# Substitutions in a nanobody against a bacterial nucleotidyl transferase domain protein

The target was a bacterial polymerase nucleotidyl transferase domain-containing protein, or one domain of it: MSSETRRDEVLAILQQFKDRRGERYGITRIGLFGSVARGDSGPDSDIDVVYETDAPNLFRASHMRQELEEWMGCHVDVIRLRARMNPRLKARIQNEARYVT

The starting binder was a nanobody of 123 residues: QVQLVETGGGLVQAGGSLRLSCAASGSTFRLLYMGWFRQAPGKEREFVATIFLLRDTAYYADSVKGRFTISRDNGKNMVYLQMHSLKPEDTAIYYCAAANYLARDWNARPDYWGQGTQVTVSS

Computed backbone of the complex, before any changes:
């Protein structure tokens, strides 16, 4: 499987997730970054997800990660984009992230 | 929870064609992939083709590219494997398979299997 094919499949799943769960989790934006977004992932690579929400909640965030892992069938790292965060991480997200609509 | 039923197997001469069908029933709304594996006598079950249901994107084993086409009907319930230019080495039991999760590669372990249908290609 090509790395671009894997990226496209993950983005399709994220789009369906936002469509079906966006209101439940207050998602205003959600996207993919990291190795899968760059197209240099292996079959066992973790999936790195970034999101924005109008209703941040630690219990909802934990539940959202668990549900994303169910849909992806693998470990998912979930980062909420914030004004105050590690600046190198924020810049990496800005350069790499591919958001669904 | 998902049942898969294959039809369309049989005996065909080398160079011939067959179309396999797979009907899915039950809780199918979470399926991400449907596809086909095969097992020849004395060999391990091997990947043949799969379709990613969210985009209708088809993927093939190298040994069948250009000869086999996977497709589906509207609504995720039927998947077809059109086989052309059949060779004796295509002789196998063909299994419909389905998965609820992202495939890591084309050898991923599907969640659901059909009972299989025999395809025999005579020389």
């Amino acid at each position: 499987m090509s790395s671009e094919t894997r990226r496209d499949e993950v983005l399709a799943i994220l789009q369906q997730f936002k469509d079906r769960r966006g209101e439940r989790y207050g998602i205003t934006r959600i996207g993919l970054f990291g190795s899968v977004a760059r197209g240099d992932s292996g079959p066992d690579s973790d999936i790195d997800v970034v999101y924005e929400t109008d209703a941040p909640n630690l219990f909802r965030a934990s539940h959202m990660r668990q549900e994303l892992e169910e849909w992806m069938g693998c470990h998912v790292d979930v980062i909420r984009l914030r004004a105050r965060m590690n600046p190198r991480l924020k810049a990496r997200i800005q350069n790499e992230a591919r958001y669904v609509t | 929870q998902v049942q898969l039923v294959e039809t369309g197997g049989g005996l065909v001469q080398a160079g011939g064609s067959l179309r396999l069908s797979c009907a899915a029933s039950g809780s199918t709304f979470r399926l991400l992939y449907m596809g086909w594996f095969r097992q020849a006598p004395g060999k391990e079950r091997e990947f043949v083709a799969t379709i990613f249901l969210l985009r209708d994107t088809a993927y093939y084993a190298d040994s069948v590219k250009g000869r086999f086409t996977i497709s589906r009907d509207n609504g995720k319930n039927m998947v077809y494997l059109q086989m052309h230019s059949l060779k004796p080495e295509d002789t196998a039991i063909y299994y419909c398979a389905a998965a609820n999760y992202l495939a890591r590669d084309w050898n991923a372990r599907p969640d659901y299997w059909g009972q299989g249908t025999q395809v025999t290609v005579s020389s």

Residues are numbered sequentially along each chain, not by an antibody scheme. All structures and binding effects here were predicted, and none was measured.

The site centred on a helical stretch of the target bearing Thr5, Arg6, Glu9, Val10, Ala12, Ile13 and Gln16, with Pro43, Asp44, Met72 and Gly73 nearby. All three of the nanobody's binding loops (CDR1, CDR2 and CDR3) touched it. Each design was built on and compared with the baseline, meaning the best design so far.

## Leu32→Thr and Arg104→Lys

In CDR1, Leu32 rested on target Ile13. In CDR3, Arg104 touched target Pro43, formed a salt bridge with Asp44 and hydrogen-bonded to the Gly73 backbone. Compared with the baseline, the pair produced far looser predicted binding.

No reliable complex emerged. Threonine offers less nonpolar surface and lysine fewer hydrogen-bonding options, so either could have been responsible.

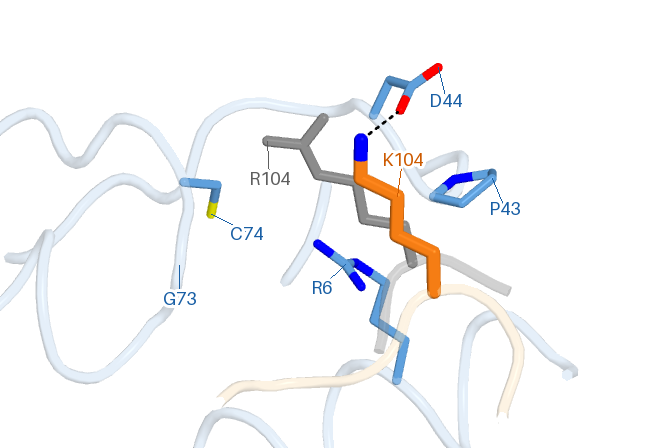
Arg104→Lys near target Pro43, Asp44 and Gly73, with the old side chain gray, the new one orange and target residues blue. Here and below, any dashes link polar atoms that lie close in one sampled model; the text follows the consensus of the predictions, so the two can differ.

## Tyr33→Lys, Tyr59→Thr and Arg104→Thr

Tyr33 in CDR1 and Tyr59 in CDR2 both hydrogen-bonded to target Glu9, while Arg104 paired with target Asp44. These substitutions rendered the nanobody far less potent in predicted binding.

The binder could not be placed with confidence. Disrupting polar contacts to both acidic residues was a plausible cause.

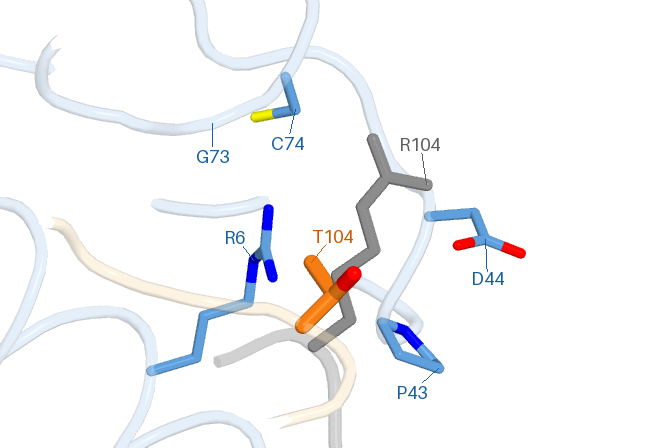
Arg104→Thr beside target Pro43, Asp44 and Gly73.

## Leu102→Arg

Leu102 in CDR3 nestled among target Arg6, Glu9, Val10, Ile13 and Met72. Arginine here appeared to leave predicted affinity lower.

It kept contact with target Val10, Ile13 and Met72 and hydrogen-bonded to the Met72 backbone. However, its positive charge lay near target Arg6, and binder Arg30 now sat near target Arg21. Repulsion may have outweighed the new bond.

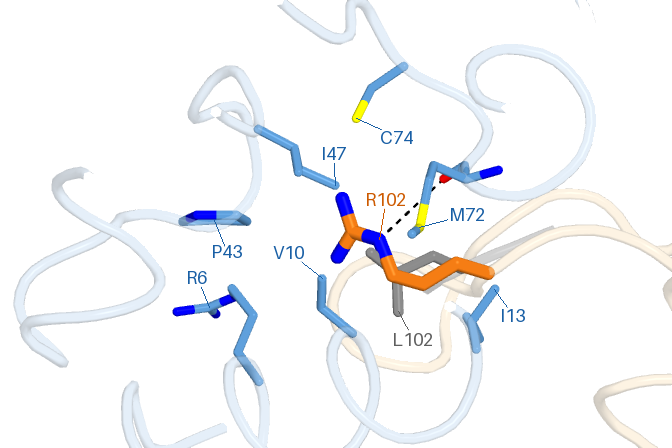
Leu102→Arg among target Arg6, Val10, Ile13 and Met72.

## Leu32→Val, Tyr59→Glu and Leu102→Phe

Both binder leucines touched target Ile13, and Tyr59 met target Thr5 and Glu9. The takeaway was that predicted binding deteriorated sharply.

The model offered no dependable arrangement. Glutamate might have repelled target Glu9, or the resized nonpolar side chains might have fitted poorly.

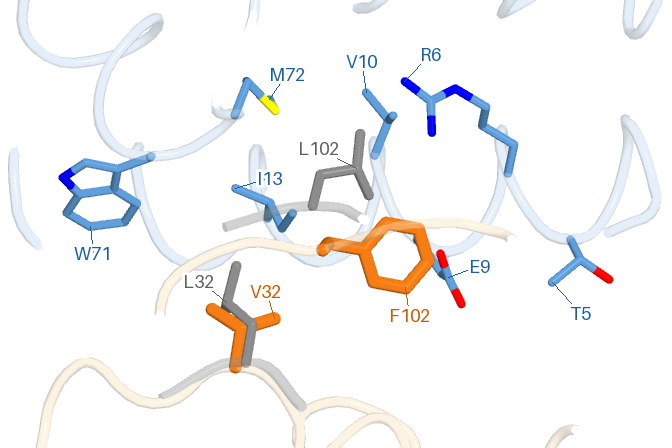
Leu102→Phe and Leu32→Val, overlaid on the earlier pose, with target Arg6, Val10, Ile13 and Met72.

## Tyr101→Arg and Leu102→Arg

In CDR3, Tyr101 lay against target Gly73, and Leu102 sat between the central helix and target Met72. Engineered into the baseline, the arginines greatly tightened predicted binding, and both were carried forward.

Arg101 leaned on target Trp71. Arg102 made the same contacts as when introduced alone, still near target Arg6, and added a backbone-to-backbone hydrogen bond with Trp71. Since Leu102→Arg alone had hurt, Tyr101→Arg made the difference in this setting. Arginine stacks well on aromatic rings, which may have helped seat the loop.

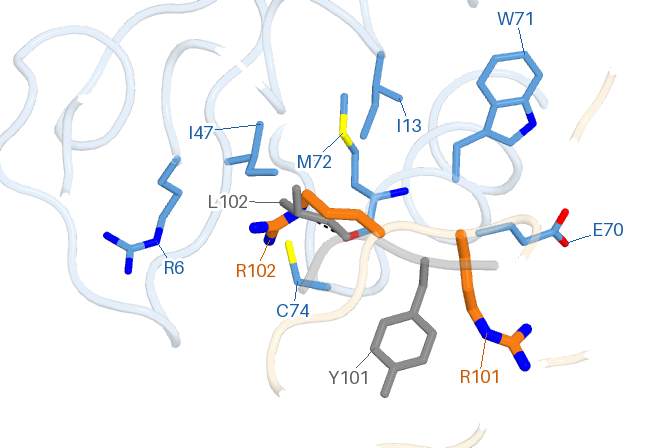
Tyr101→Arg and Leu102→Arg with target Arg6, Glu70, Trp71 and Met72.

## Arg55→Thr and Arg104→Leu

Arg55 in CDR2 touched target Ala12, and Arg104 held its salt bridge to target Asp44. Next to the new baseline, this design was predicted to bind far worse.

Thr55 only grazed Ala12, and Leu104 made no lasting contact. The lost salt bridge was a likely cost, although neither substitution was tested alone.

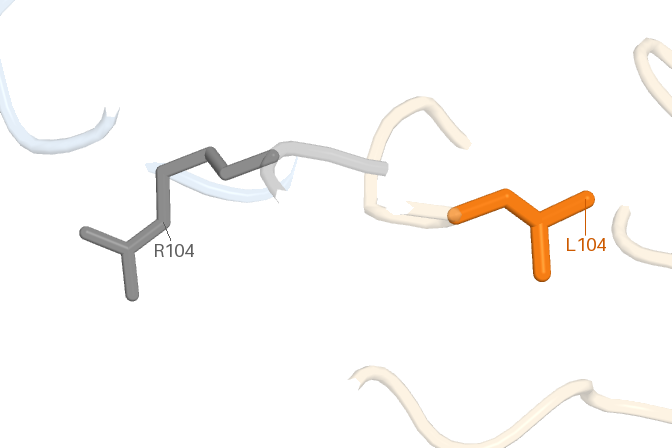
Arg104→Leu, with the old binder overlaid on the new pose.

## Phe29→Ile and Leu54→Asp

Phe29 in CDR1 just brushed target Arg20, while Leu54 in CDR2 covered target Ala12, Ile13 and Gln16. Together, the substitutions produced much looser computed binding than the baseline.

No trustworthy pose was found. Putting a charge against the nonpolar Ala12 and Ile13 may have been costly, but Ile29 could also have contributed.

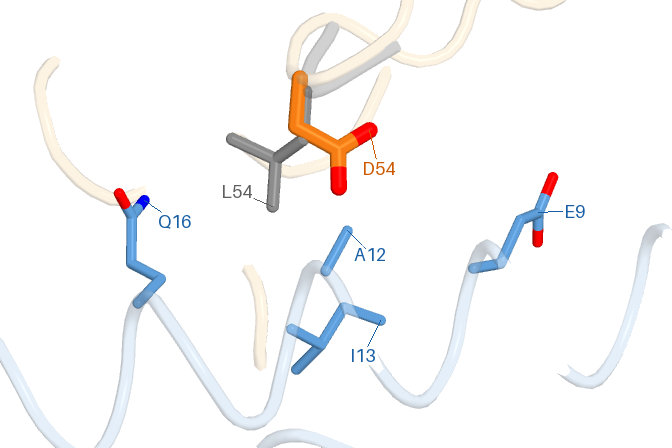
Leu54→Asp, overlaid on the earlier pose, with target Ala12, Ile13 and Gln16.

## Phe29→Asp

Binder Phe29 had made only glancing contact with target Arg20. Aspartate rendered the nanobody more potent in predicted binding and joined the baseline.

Asp29 formed a salt bridge and a backbone hydrogen bond with Arg20. An opposite charge apparently made better use of this neighbour than an aromatic ring had.

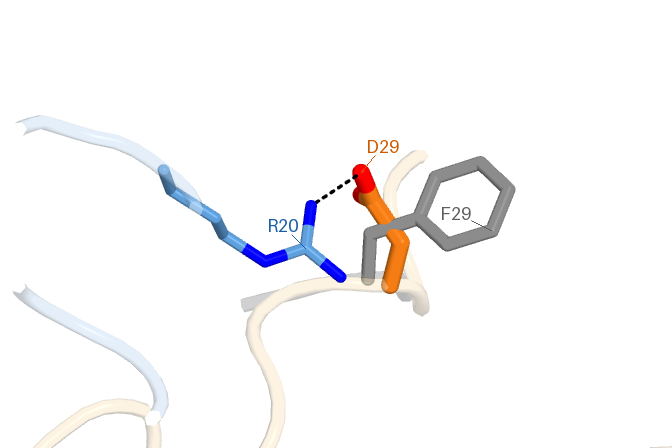
Phe29→Asp beside target Arg20.

## Arg102→Met

Binder Arg102 lay near target Arg6, touched Val10, Ile13 and Met72, and bonded to the Trp71 and Met72 backbones. Methionine seemed to leave computed affinity lower.

Met102 kept the packing and the Trp71 bond but lost the Met72 bond, and binder Arg104 lost contact with target Gly73 and Cys74. With Arg101 in place, these contacts may have been worth more than relief from charge repulsion.

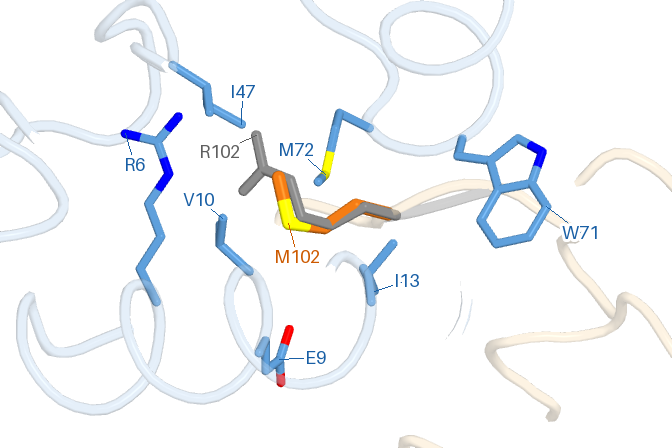
Arg102→Met among target Arg6, Val10, Ile13, Trp71 and Met72.

## Phe52→His

Phe52 in CDR2 lay across target Glu9, Ala12 and Ile13. The upshot of histidine was that predicted binding deteriorated severely.

The binder's position became uncertain. A smaller, more polar ring probably covered this helical surface less well.

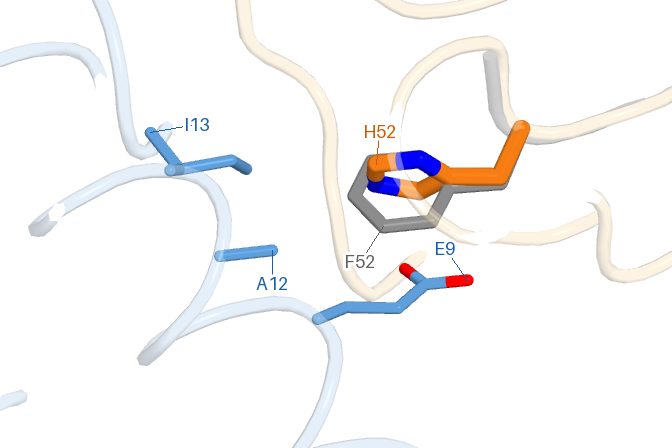
Phe52→His, overlaid on the earlier pose, with target Glu9, Ala12 and Ile13.

## Arg55→Leu

Binder Arg55 rested on target Ala12. Introduced into the baseline, leucine roughly preserved predicted binding, and the baseline stayed unchanged.

Leu55 touched target Asp8 as well as Ala12, suggesting that this position could manage without a positive charge.

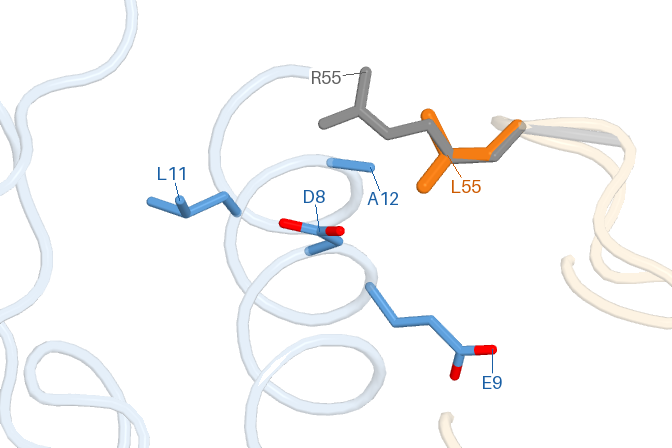
Arg55→Leu near target Asp8 and Ala12.

## Tyr33→Asp

Binder Tyr33 both pressed against and hydrogen-bonded to target Glu9. Beside the baseline, the aspartate variant was expected to bind far worse.

No convincing complex was modelled. Aspartate presumably gave up both interactions and set a negative charge facing Glu9.

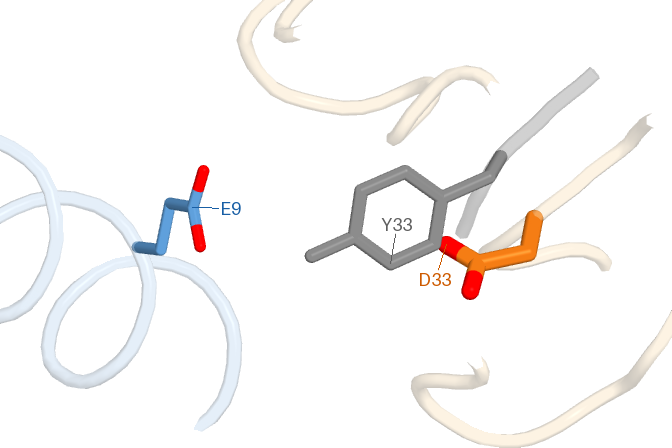
Tyr33→Asp beside target Glu9.

## Leu54→Val

Binder Leu54 spanned target Ala12, Ile13 and Gln16. Shortening it to valine produced far looser predicted binding than the baseline.

Val54 lost Ile13 and only skimmed the others. Binder Asp29 also lost its salt bridge, while Arg101 and Arg102 gained packing against target Trp71 and Glu9, respectively. Position 54 seemed to need reach as well as nonpolar character.

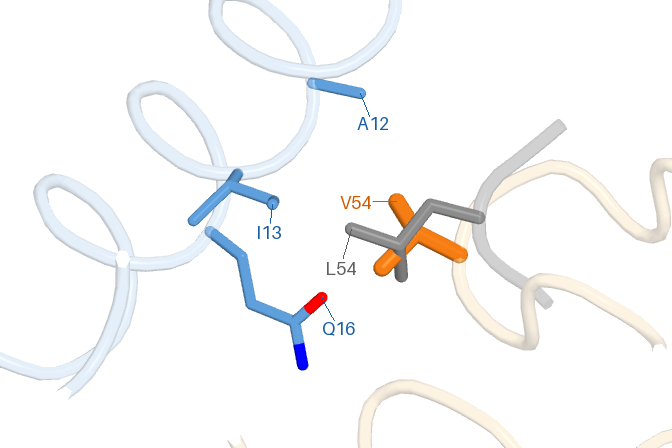
Leu54→Val with target Ala12, Ile13 and Gln16.

## Arg55→Leu, Asp56→Gly and Ala103→Pro

In CDR2, Arg55 touched target Ala12 and Asp56 had no stable partner on the target. In CDR3, Ala103 scarcely reached target Met1. The substitutions rendered the nanobody much less potent in modelled binding.

Leu55 met target Asp8 and Ala12, but neither Gly56 nor Pro103 held a contact. Binder Tyr33 lost its packing against target Glu9, and Arg102 lost its Val10 contact and Met72 hydrogen bond. Because Leu55 alone had been neutral, glycine or proline may have reshaped a loop.

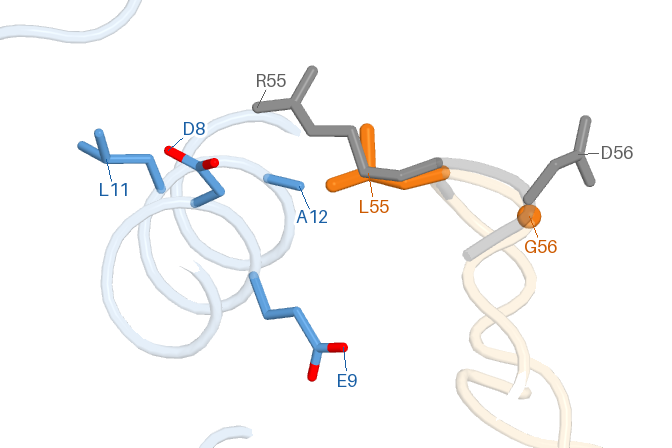
Arg55→Leu and Asp56→Gly with target Asp8 and Ala12.

## Tyr33→Ile and Tyr59→Phe

Both binder tyrosines hydrogen-bonded to target Glu9, and Tyr59 also touched target Thr5. Replacing them appeared to leave predicted affinity far lower.

The model did not settle on a pose. Neither new side chain can donate a hydrogen bond, so Glu9 was probably left without its partners.

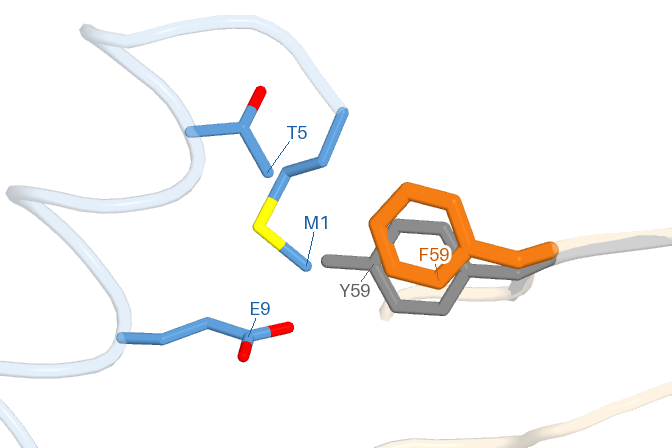
Tyr59→Phe, overlaid on the earlier pose, with target Met1, Thr5 and Glu9.

## Arg55→Leu, Trp106→Pro and Asp111→His

Binder Arg55 lay on target Ala12. In CDR3, Trp106 touched target Met1, and Asp111 made no persistent target contact. Built into the baseline, these substitutions tightened predicted binding, and all were kept.

Leu55 added target Asp8, Pro106 still touched Met1, and His111 did not engage the target. Binder Arg104 lost its contacts with target Gly73 and Cys74. The contacts did not explain the gain. Since Leu55 alone had been neutral, at least one CDR3 substitution probably contributed.

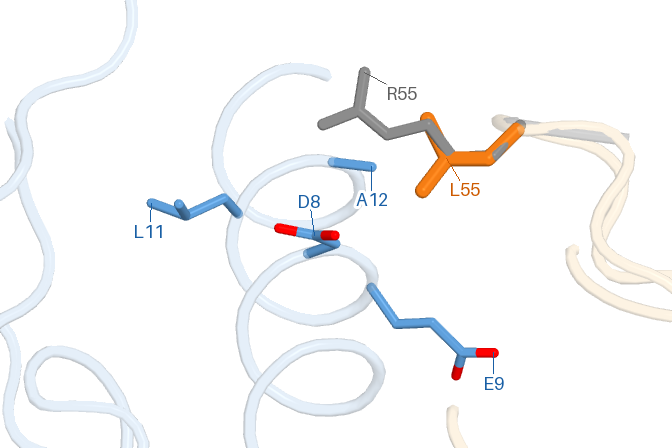
Arg55→Leu with target Asp8, Glu9, Leu11 and Ala12.

## The resulting nanobody

The best design carried Phe29→Asp, Arg55→Leu, Tyr101→Arg, Leu102→Arg, Trp106→Pro and Asp111→His. Its interface was modelled with confidence, and it was predicted to bind far better than the starting nanobody.

Its sequence was: QVQLVETGGGLVQAGGSLRLSCAASGSTDRLLYMGWFRQAPGKEREFVATIFLLLDTAYYADSVKGRFTISRDNGKNMVYLQMHSLKPEDTAIYYCAAANRRARDPNARPHYWGQGTQVTVSS

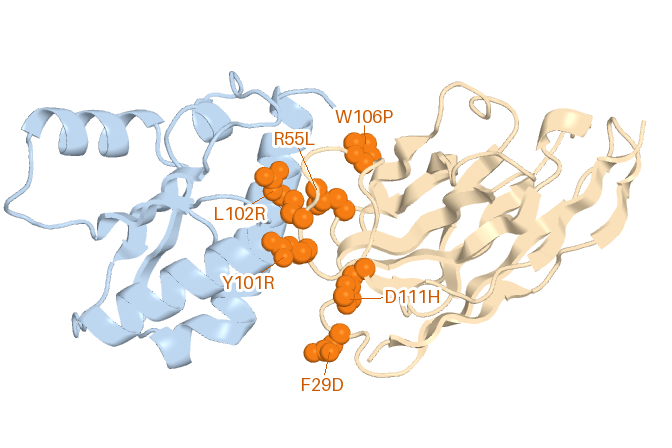
The whole final complex, with the target pale blue, the binder pale orange and side chains that differ from the start as orange spheres.

## What this target wants from a binder

The predictions favor nonpolar cover over target Ala12 and Ile13, supplied by binder Phe52 and Leu54, and hydrogen-bond donors for target Glu9, supplied by Tyr33 and Tyr59. Binder position 55 accepts arginine or leucine.

Around this core, they favor complementary charges, with binder Asp29 facing target Arg20 and probably Arg104 facing target Asp44, though Arg104 was never changed alone. In CDR3, they favor Arg101 and Arg102 together, engaging target Trp71 and the backbone from Glu70 to Met72. Pro106 and His111 are supported only as a set with Leu55.

The predictions argue against an acidic side chain facing target Glu9, smaller or more polar residues at binder positions 52 and 54, Arg102 without Arg101, and the combination of Gly56 and Pro103.